Student: An arginine on one strand of the target meets both the framework and CDR3 of this nanobody, and I'd like to understand the site around it. The target is a mannose-6-phosphate isomerase-like protein of the cupin superfamily, from Rhizobium skierniewicense.

Target sequence: MIIVAEEDMRREEATPHGKIGMSTAFRMTADIPNRTMEFRKRILHSGSAIGTHPIDHDEVYYVVSGEGEVHSNDQTSFLGAGMMAYLYSGDTVGIRQIGETPLELIISYPLANLVFD

Starting nanobody: QVKLQESGGGLVQPGESLTLSCAVSVRTFSSYDLGWYRQAPGKQREMVASISYDGDTFYLDSVKGRFTVSRDNTKNTVKLQMNSLKPEDTAIYYCNAQRDTPARFLDYWGQGTQVTVSS

Predicted starting complex, target first:
Amino acid sequence: MIIVAEEDMRREEATPHGKIGMSTAFRMTADIPNRTMEFRKRILHSGSAIGTHPIDHDEVYYVVSGEGEVHSNDQTSFLGAGMMAYLYSGDTVGIRQIGETPLELIISYPLANLVFD
Amino acid sequence: QVKLQESGGGLVQPGESLTLSCAVSVRTFSSYDLGWYRQAPGKQREMVASISYDGDTFYLDSVKGRFTVSRDNTKNTVKLQMNSLKPEDTAIYYCNAQRDTPARFLDYWGQGTQVTVSS
Repeated sequence: MIIVAEEDMRREEATPHGKIGMSTAFRMTADIPNRTMEFRKRILHSGSAIGTHPIDHDEVYYVVSGEGEVHSNDQTSFLGAGMMAYLYSGDTVGIRQIGETPLELIISYPLANLVFD
Repeated sequence: QVKLQESGGGLVQPGESLTLSCAVSVRTFSSYDLGWYRQAPGKQREMVASISYDGDTFYLDSVKGRFTVSRDNTKNTVKLQMNSLKPEDTAIYYCNAQRDTPARFLDYWGQGTQVTVSS
């Protein structure tokens, strides 16, 4: 059993996939040996977005707090606290922060191969 | 071994310019995102500018229009042109090289170079 605290993983950086504003990233599983899945937290600050990009794995976005506009191919939908979007391999996906508060996301996906550290 | 080496820091007057440079010794430099961060005494480190592997740029609002980040994939260098420097730009400036893939996060930092803008 390995326990990771988010305060040890905090990094302020521009959003992935287009640098559309600022985010706080927590790559919770980055240092776990032999992991078969990723688990990440990201806070999208006001006006920021993860730009649309193709994915080659299934992926989930779960909203801890705040509100977002999730994109999958030609579809756009609201995503708020306690909601999850399931995103399919082969799709083009992204998410934009909306509303008055930062968007706190959990992002998780399987790995195709084991990652040895 | 991966090495990042900053150069070009120094003491300048308000309104003057400096160019920071960072030599990055990684195998596939063109696949890395590159950035400049700064830290003033008693403050948290902040992103100043970044340039992605495909050329997208980001700037801290307080430096937009004054600072320009660029990369040279043939020389494995990233540069920060700093124009119209102000006393609030005084900090240690750090070069960063990052490669974030679904399965792997690589994150490398330089030792930093001091920039001082006198009042």

How do they meet?

Tutor: That arginine is the target's Arg11, contacted by the binder's Tyr37, Asn96, Phe105 and Asp107. CDR3 also reaches the target's Arg27, Arg35 and Arg40, while CDR1 and CDR2 face a target loop carrying Lys19. Numbering runs sequentially along each chain and follows no antibody scheme. The structures and every effect on binding are computed, from a prediction model's assessment of the interface, and none is measured.

Student: What does D100V, in CDR3, do?

Tutor: Computed binding goes down sharply. Asp100 forms salt bridges with the target's Arg27 and Arg40, and with valine the nanobody has no reliable placement. The aspartate does sit near the target's like-charged Glu13, but pairing with the arginines apparently outweighs that repulsion. The starting design remains the incumbent, the best so far, on which the next replacement is made.

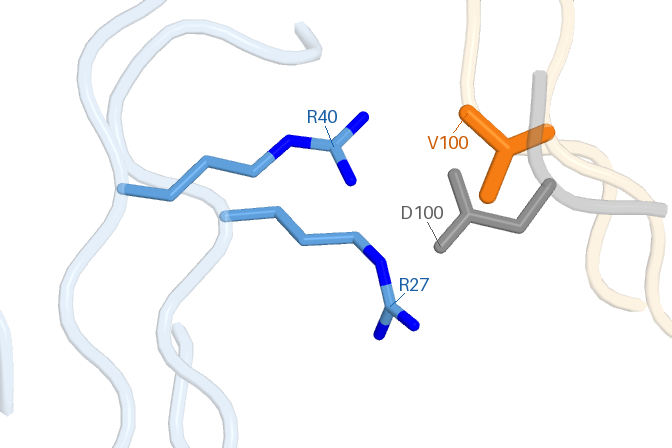
D100V laid onto the earlier pose, with the old side chain gray, the new one orange, and the target's Arg27 and Arg40 blue. Only one of the repeated predictions is pictured each time, with dashes for its possible hydrogen bonds; the text counts only contacts that most of the models share.

Student: And Q98R, in the same loop?

Tutor: It is far inferior by the score. Gln98 only grazes the target's Arg11, Glu13 and Arg27, and the arginine variant yields no trustworthy complex. A long, positive side chain is probably unwelcome so near the target's own arginines.

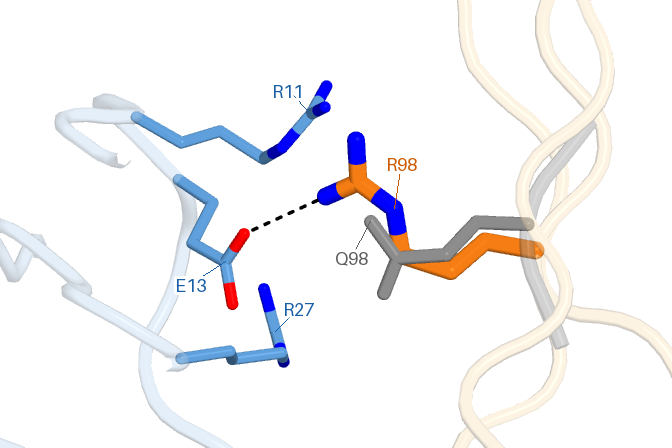
Q98R with the target's Arg11, Glu13 and Arg27.

Student: How does A103H fare, further along CDR3?

Tutor: Computed binding goes up, and this becomes the incumbent. Ala103 makes a backbone hydrogen bond to the target's Arg35, whereas histidine rests against the target's Leu111. Elsewhere, binder Asp56 now touches target Gly18, and binder Gln98 hydrogen bonds to target Glu13. The gain may come from the larger ring covering a hydrophobic side chain, from those distant adjustments, or both.

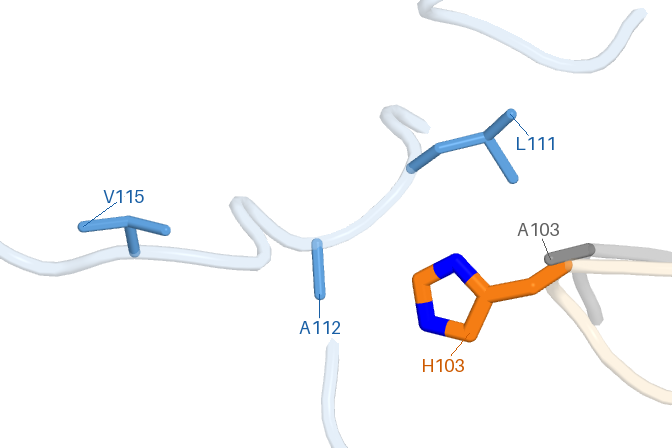
A103H with the target's Leu111, Ala112 and Val115.

Student: With His103 in place, what about S52A in CDR2?

Tutor: That is inferior by the score. Ser52 lies against the target's Lys19, but alanine meets Gly18 and the binder shifts. Its Asp33 trades the salt bridge with Lys19 for simple packing and a hydrogen bond to the Gly18 backbone. Binder Met47 exchanges target Glu13 for Gly21, and Asp56 leaves Gly18. The serine hydroxyl may help hold the arrangement that allows the salt bridge.

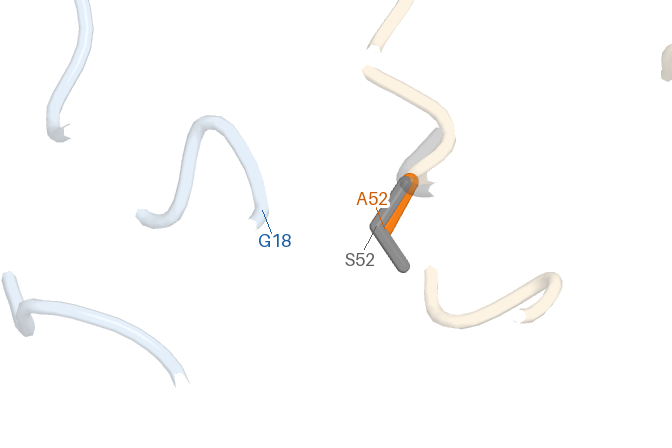
S52A with the target's Gly18, the old binder laid onto the new pose.

Student: What comes of D56Y, also in CDR2?

Tutor: A large drop in computed binding. Asp56 sits against the target's Gly18, and with tyrosine no dependable pose emerges. The ring may be too bulky there, or the negative charge may matter near the target's Lys19; this round cannot separate the two.

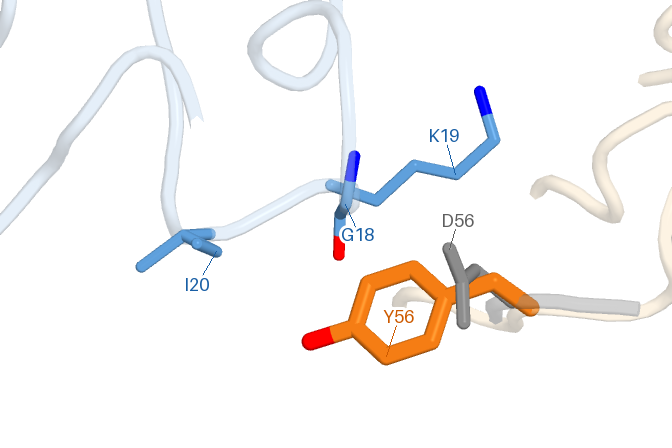
D56Y laid onto the earlier pose, with the target's Gly18, Lys19 and Ile20.

Student: And F58L, at the end of CDR2?

Tutor: By the score, it is far inferior. Phe58 spreads across the target's Ala14, Lys19, Gly21 and Met22. Leucine keeps the others but loses Lys19, and the binder's framework Met47 comes away from target Glu13 and Ala14. The broad, flat ring seems to cover this patch as a smaller, branched side chain cannot.

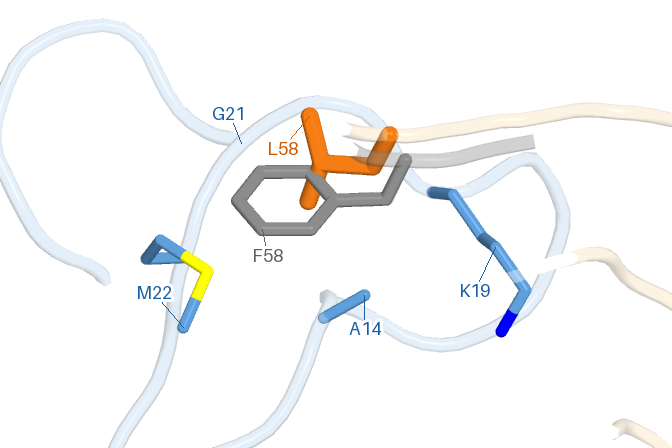
F58L with the target's Ala14, Lys19, Gly21 and Met22.

Student: What happens with S50D, at the start of CDR2?

Tutor: Computed binding goes down. Ser50 touches the target's Lys19, and aspartate keeps that contact while adding a salt bridge, but binder Asp56 loses target Gly18. Since Asp33 already pairs with that lysine, another carboxylate may not repay the cost of shedding its water. An added salt bridge need not improve an interface.

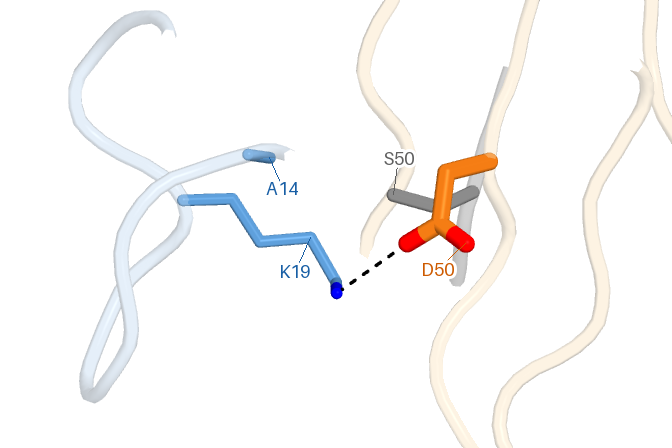
S50D with the target's Ala14 and Lys19.

Student: And proline there, S50P?

Tutor: Computed binding falls steeply. Where serine lies against the target's Lys19, proline leaves the whole docking uncertain. It removes a backbone NH and restricts the chain, which could distort the strand leading into CDR2.

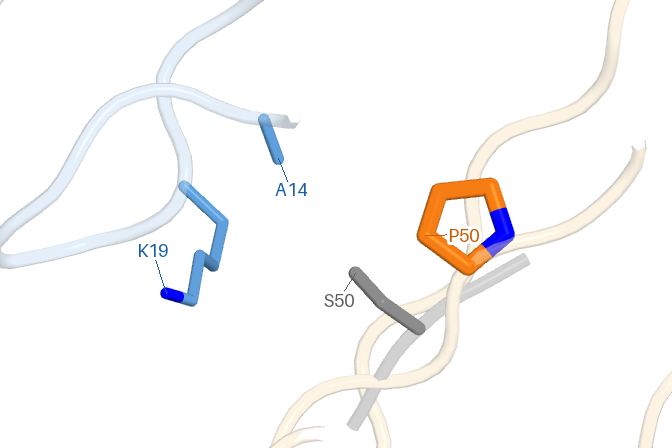
S50P with the target's Ala14 and Lys19.

Student: How does S52E compare with the incumbent?

Tutor: It is far inferior by the score. Glutamate might seem a natural partner for the target's Lys19, which Ser52 touches, yet no credible complex is predicted. The position may lack room for a longer, charged side chain.

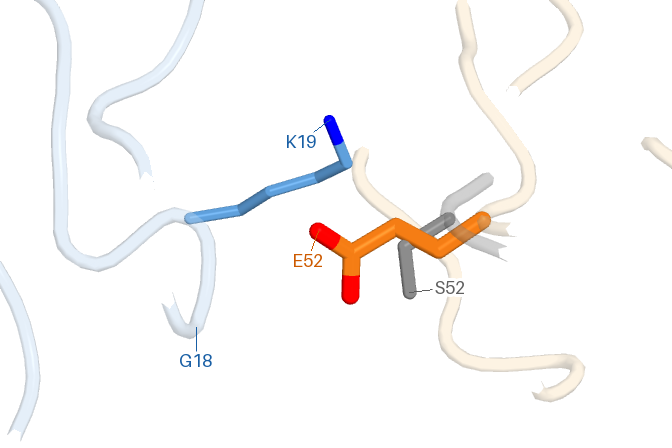
S52E with the target's Gly18 and Lys19.

Student: Back in CDR3, what does Q98I do?

Tutor: It is superior by the score, and joins His103 in the incumbent. Glutamine's hydrogen bond to the target's Glu13 gives way to isoleucine packing against Arg11, and binder Tyr37 gains a hydrogen bond to the backbone of target Glu12. Arginine has a hydrocarbon stem, so a nonpolar neighbour can plausibly lie along it without the repulsion suspected for Q98R.

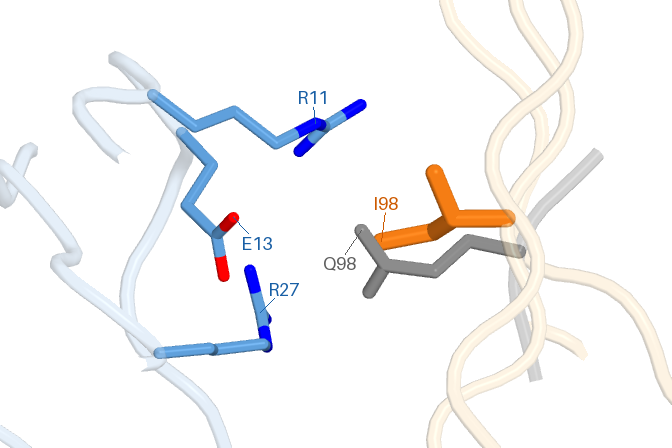
Q98I with the target's Arg11, Glu13 and Arg27.

Student: What about N96L, close by?

Tutor: Computed binding goes down a long way. Asn96 hydrogen bonds to the target's Arg11, and the leucine variant cannot be placed with confidence. Leucine is similar in size but has no side-chain acceptor, which suggests that this position needs a polar partner for the arginine.

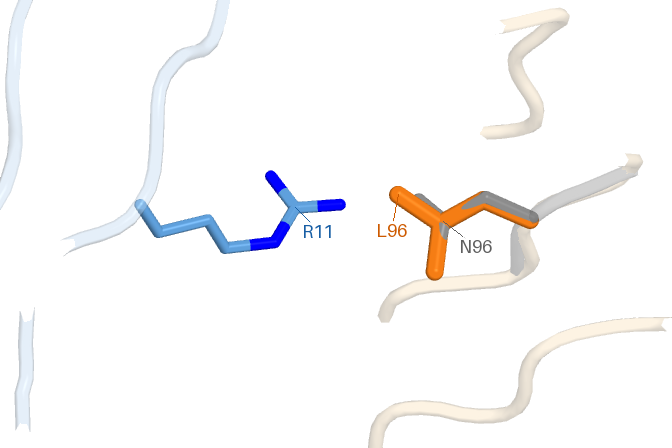
N96L laid onto the earlier pose, with the target's Arg11.

Student: How does the round with F58M turn out?

Tutor: Far inferior by the score. With the ring gone from the target's Ala14, Lys19, Gly21 and Met22, the prediction settles on no firm pose. Methionine is hydrophobic, like leucine, so that property alone appears insufficient.

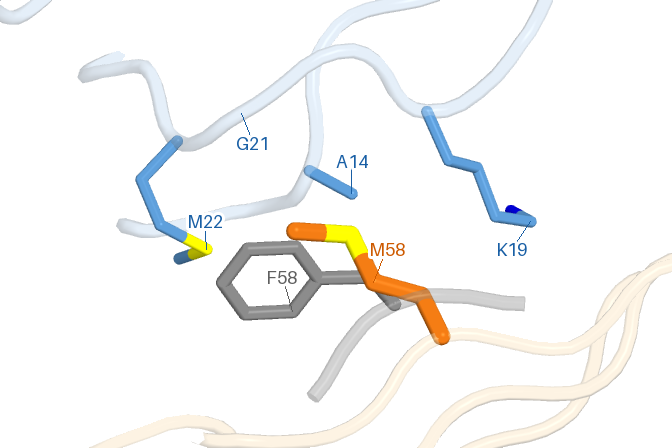
F58M with the target's Ala14, Lys19, Gly21 and Met22.

Student: And D33N, in CDR1?

Tutor: Computed binding drops heavily. Asp33 forms a salt bridge with the target's Lys19, while asparagine holds no lasting contact. Binder Ser50 also loses Lys19, and Asp56 loses target Gly18. Because the shape hardly changes, the charge is probably what secures this loop.

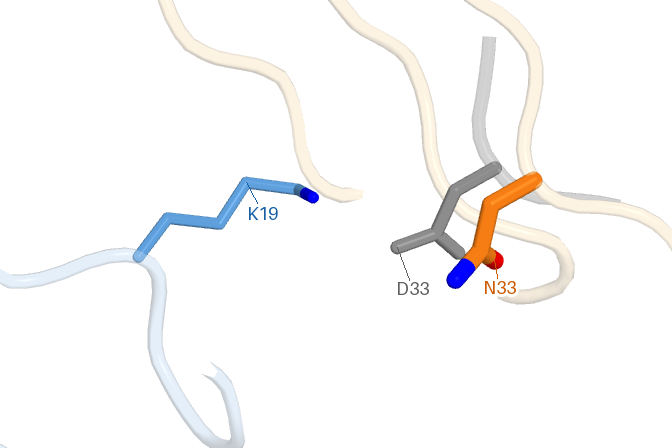
D33N with the target's Lys19.

Student: What does F58R give?

Tutor: A design far inferior by the score. Phenylalanine's packing across the target's Ala14, Lys19, Gly21 and Met22 is replaced by no convincing arrangement. Arginine lacks the aromatic ring and would bring positive charge near the lysine, and either could hurt.

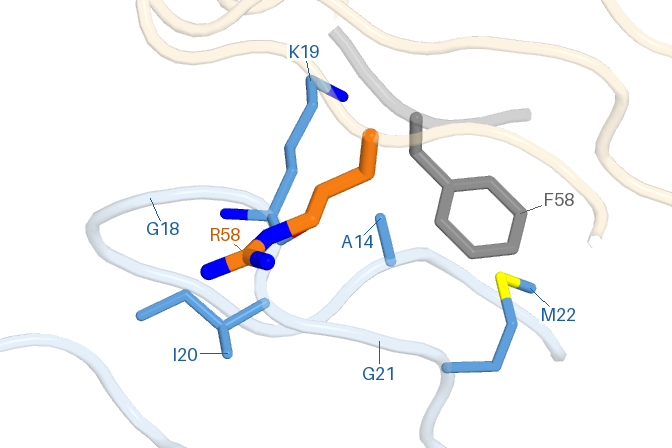
F58R with the target's Ala14 and Gly18 through Met22.

Student: And S50K?

Tutor: Down goes computed binding, by a wide margin. Serine fits beside the target's Lys19, but with lysine the pose is unresolved. Crowding and like charges are both plausible causes. Given aspartate and proline too, a small, neutral residue with an ordinary backbone seems to suit this spot.

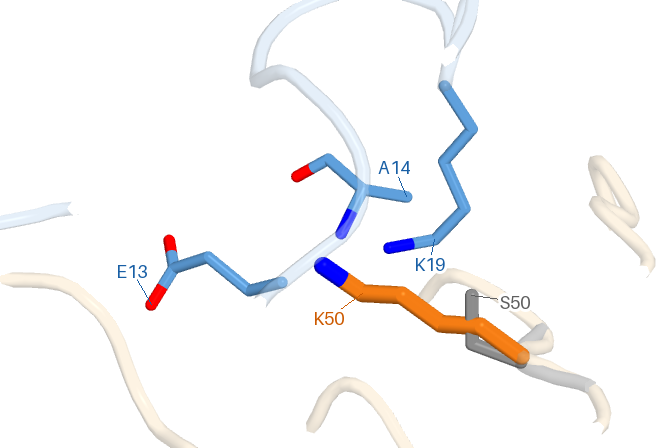
S50K laid onto the earlier pose, with the target's Glu13, Ala14 and Lys19.

Student: What is the effect of D107H, late in CDR3?

Tutor: The score puts it far below the incumbent. Asp107 both lies against the target's Arg11 and forms a salt bridge with it, and the histidine variant has no reliable docking. Losing the negative charge is the likely reason.

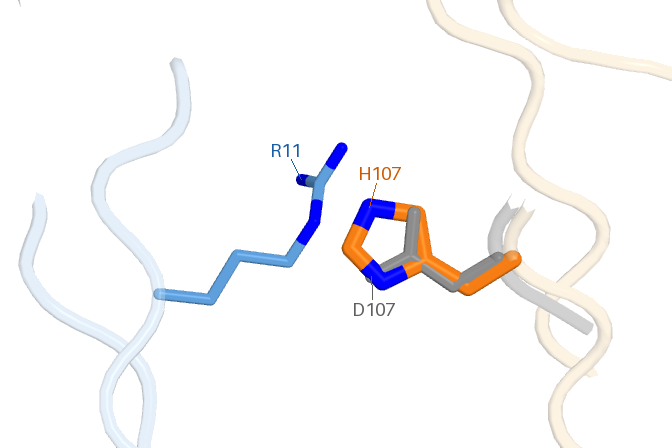
D107H laid onto the earlier pose, with the target's Arg11.

Student: What about changing position 103 again, with H103P?

Tutor: Computed binding goes up, and proline takes over in the incumbent. Histidine's contact with the target's Leu111 goes, the backbone hydrogen bond to target Arg35 returns, and binder Pro102 gains packing against target Glu38. Alanine also makes that hydrogen bond, so proline's particular contribution may be to stiffen the loop in a suitable shape.

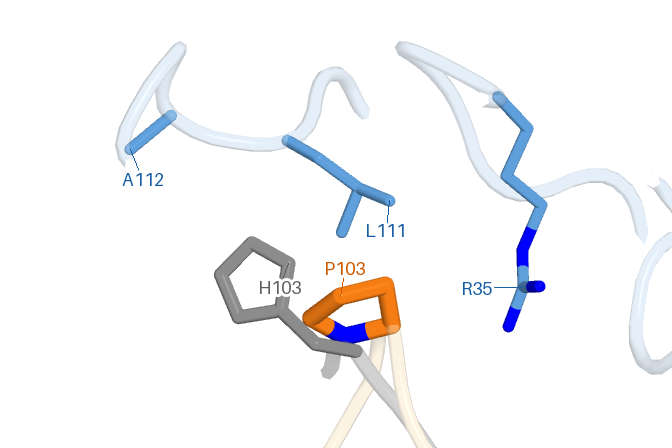
H103P with the target's Arg35, Leu111 and Ala112.

Student: And S52L, in CDR2?

Tutor: It is far inferior by the score, so the incumbent stands. Serine's fit against the target's Lys19 gives way to an uncertain pose. With alanine and glutamate also behind, the position appears to need both small size and a hydroxyl.

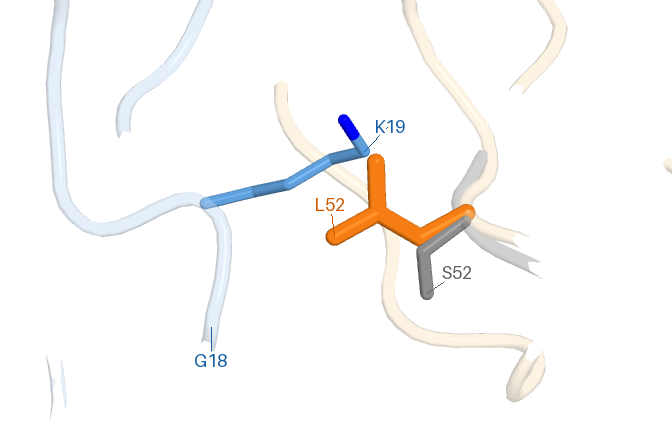
S52L laid onto the earlier pose, with the target's Gly18 and Lys19.

Student: Which design is best overall?

Tutor: The one carrying Q98I+A103P relative to the start. Its computed binding is far above the starting design's, and its interface is predicted with confidence.

Final nanobody: QVKLQESGGGLVQPGESLTLSCAVSVRTFSSYDLGWYRQAPGKQREMVASISYDGDTFYLDSVKGRFTVSRDNTKNTVKLQMNSLKPEDTAIYYCNAIRDTPPRFLDYWGQGTQVTVSS

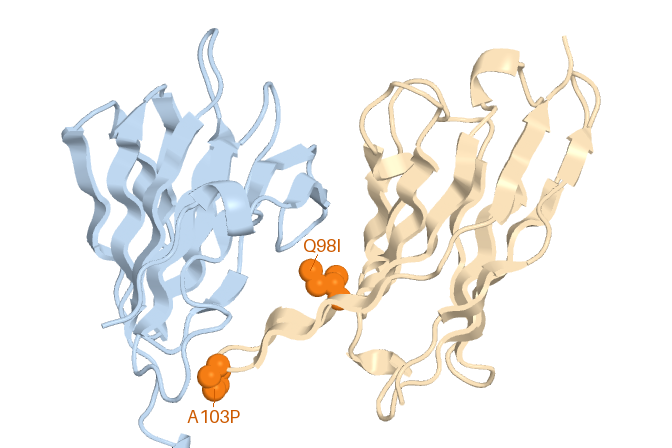
The whole final complex, with the target pale blue, the binder pale orange, and the changed side chains, Ile98 and Pro103, as orange spheres.

Student: So what does this target want from a binder?

Tutor: The predictions favor negative charges placed precisely against its basic residues: binder Asp33 at target Lys19, Asp100 at Arg27 and Arg40, and Asp107 at Arg11. Around the target's Arg11, they also favor a hydrogen bond from binder Asn96 and nonpolar packing from Ile98. At the Lys19 loop, the binder does best with aromatic Phe58, small serines at 50 and 52, and Asp56 retained. In CDR3, proline at 103 is preferred, with its backbone bonded to the target's Arg35.

They argue against removing those aspartates, adding positive charge near the target's arginines or lysine, and giving up the ring at 58 or the amide at 96. They also disfavor replacing either serine, even with an acid that looks complementary to the target's Lys19.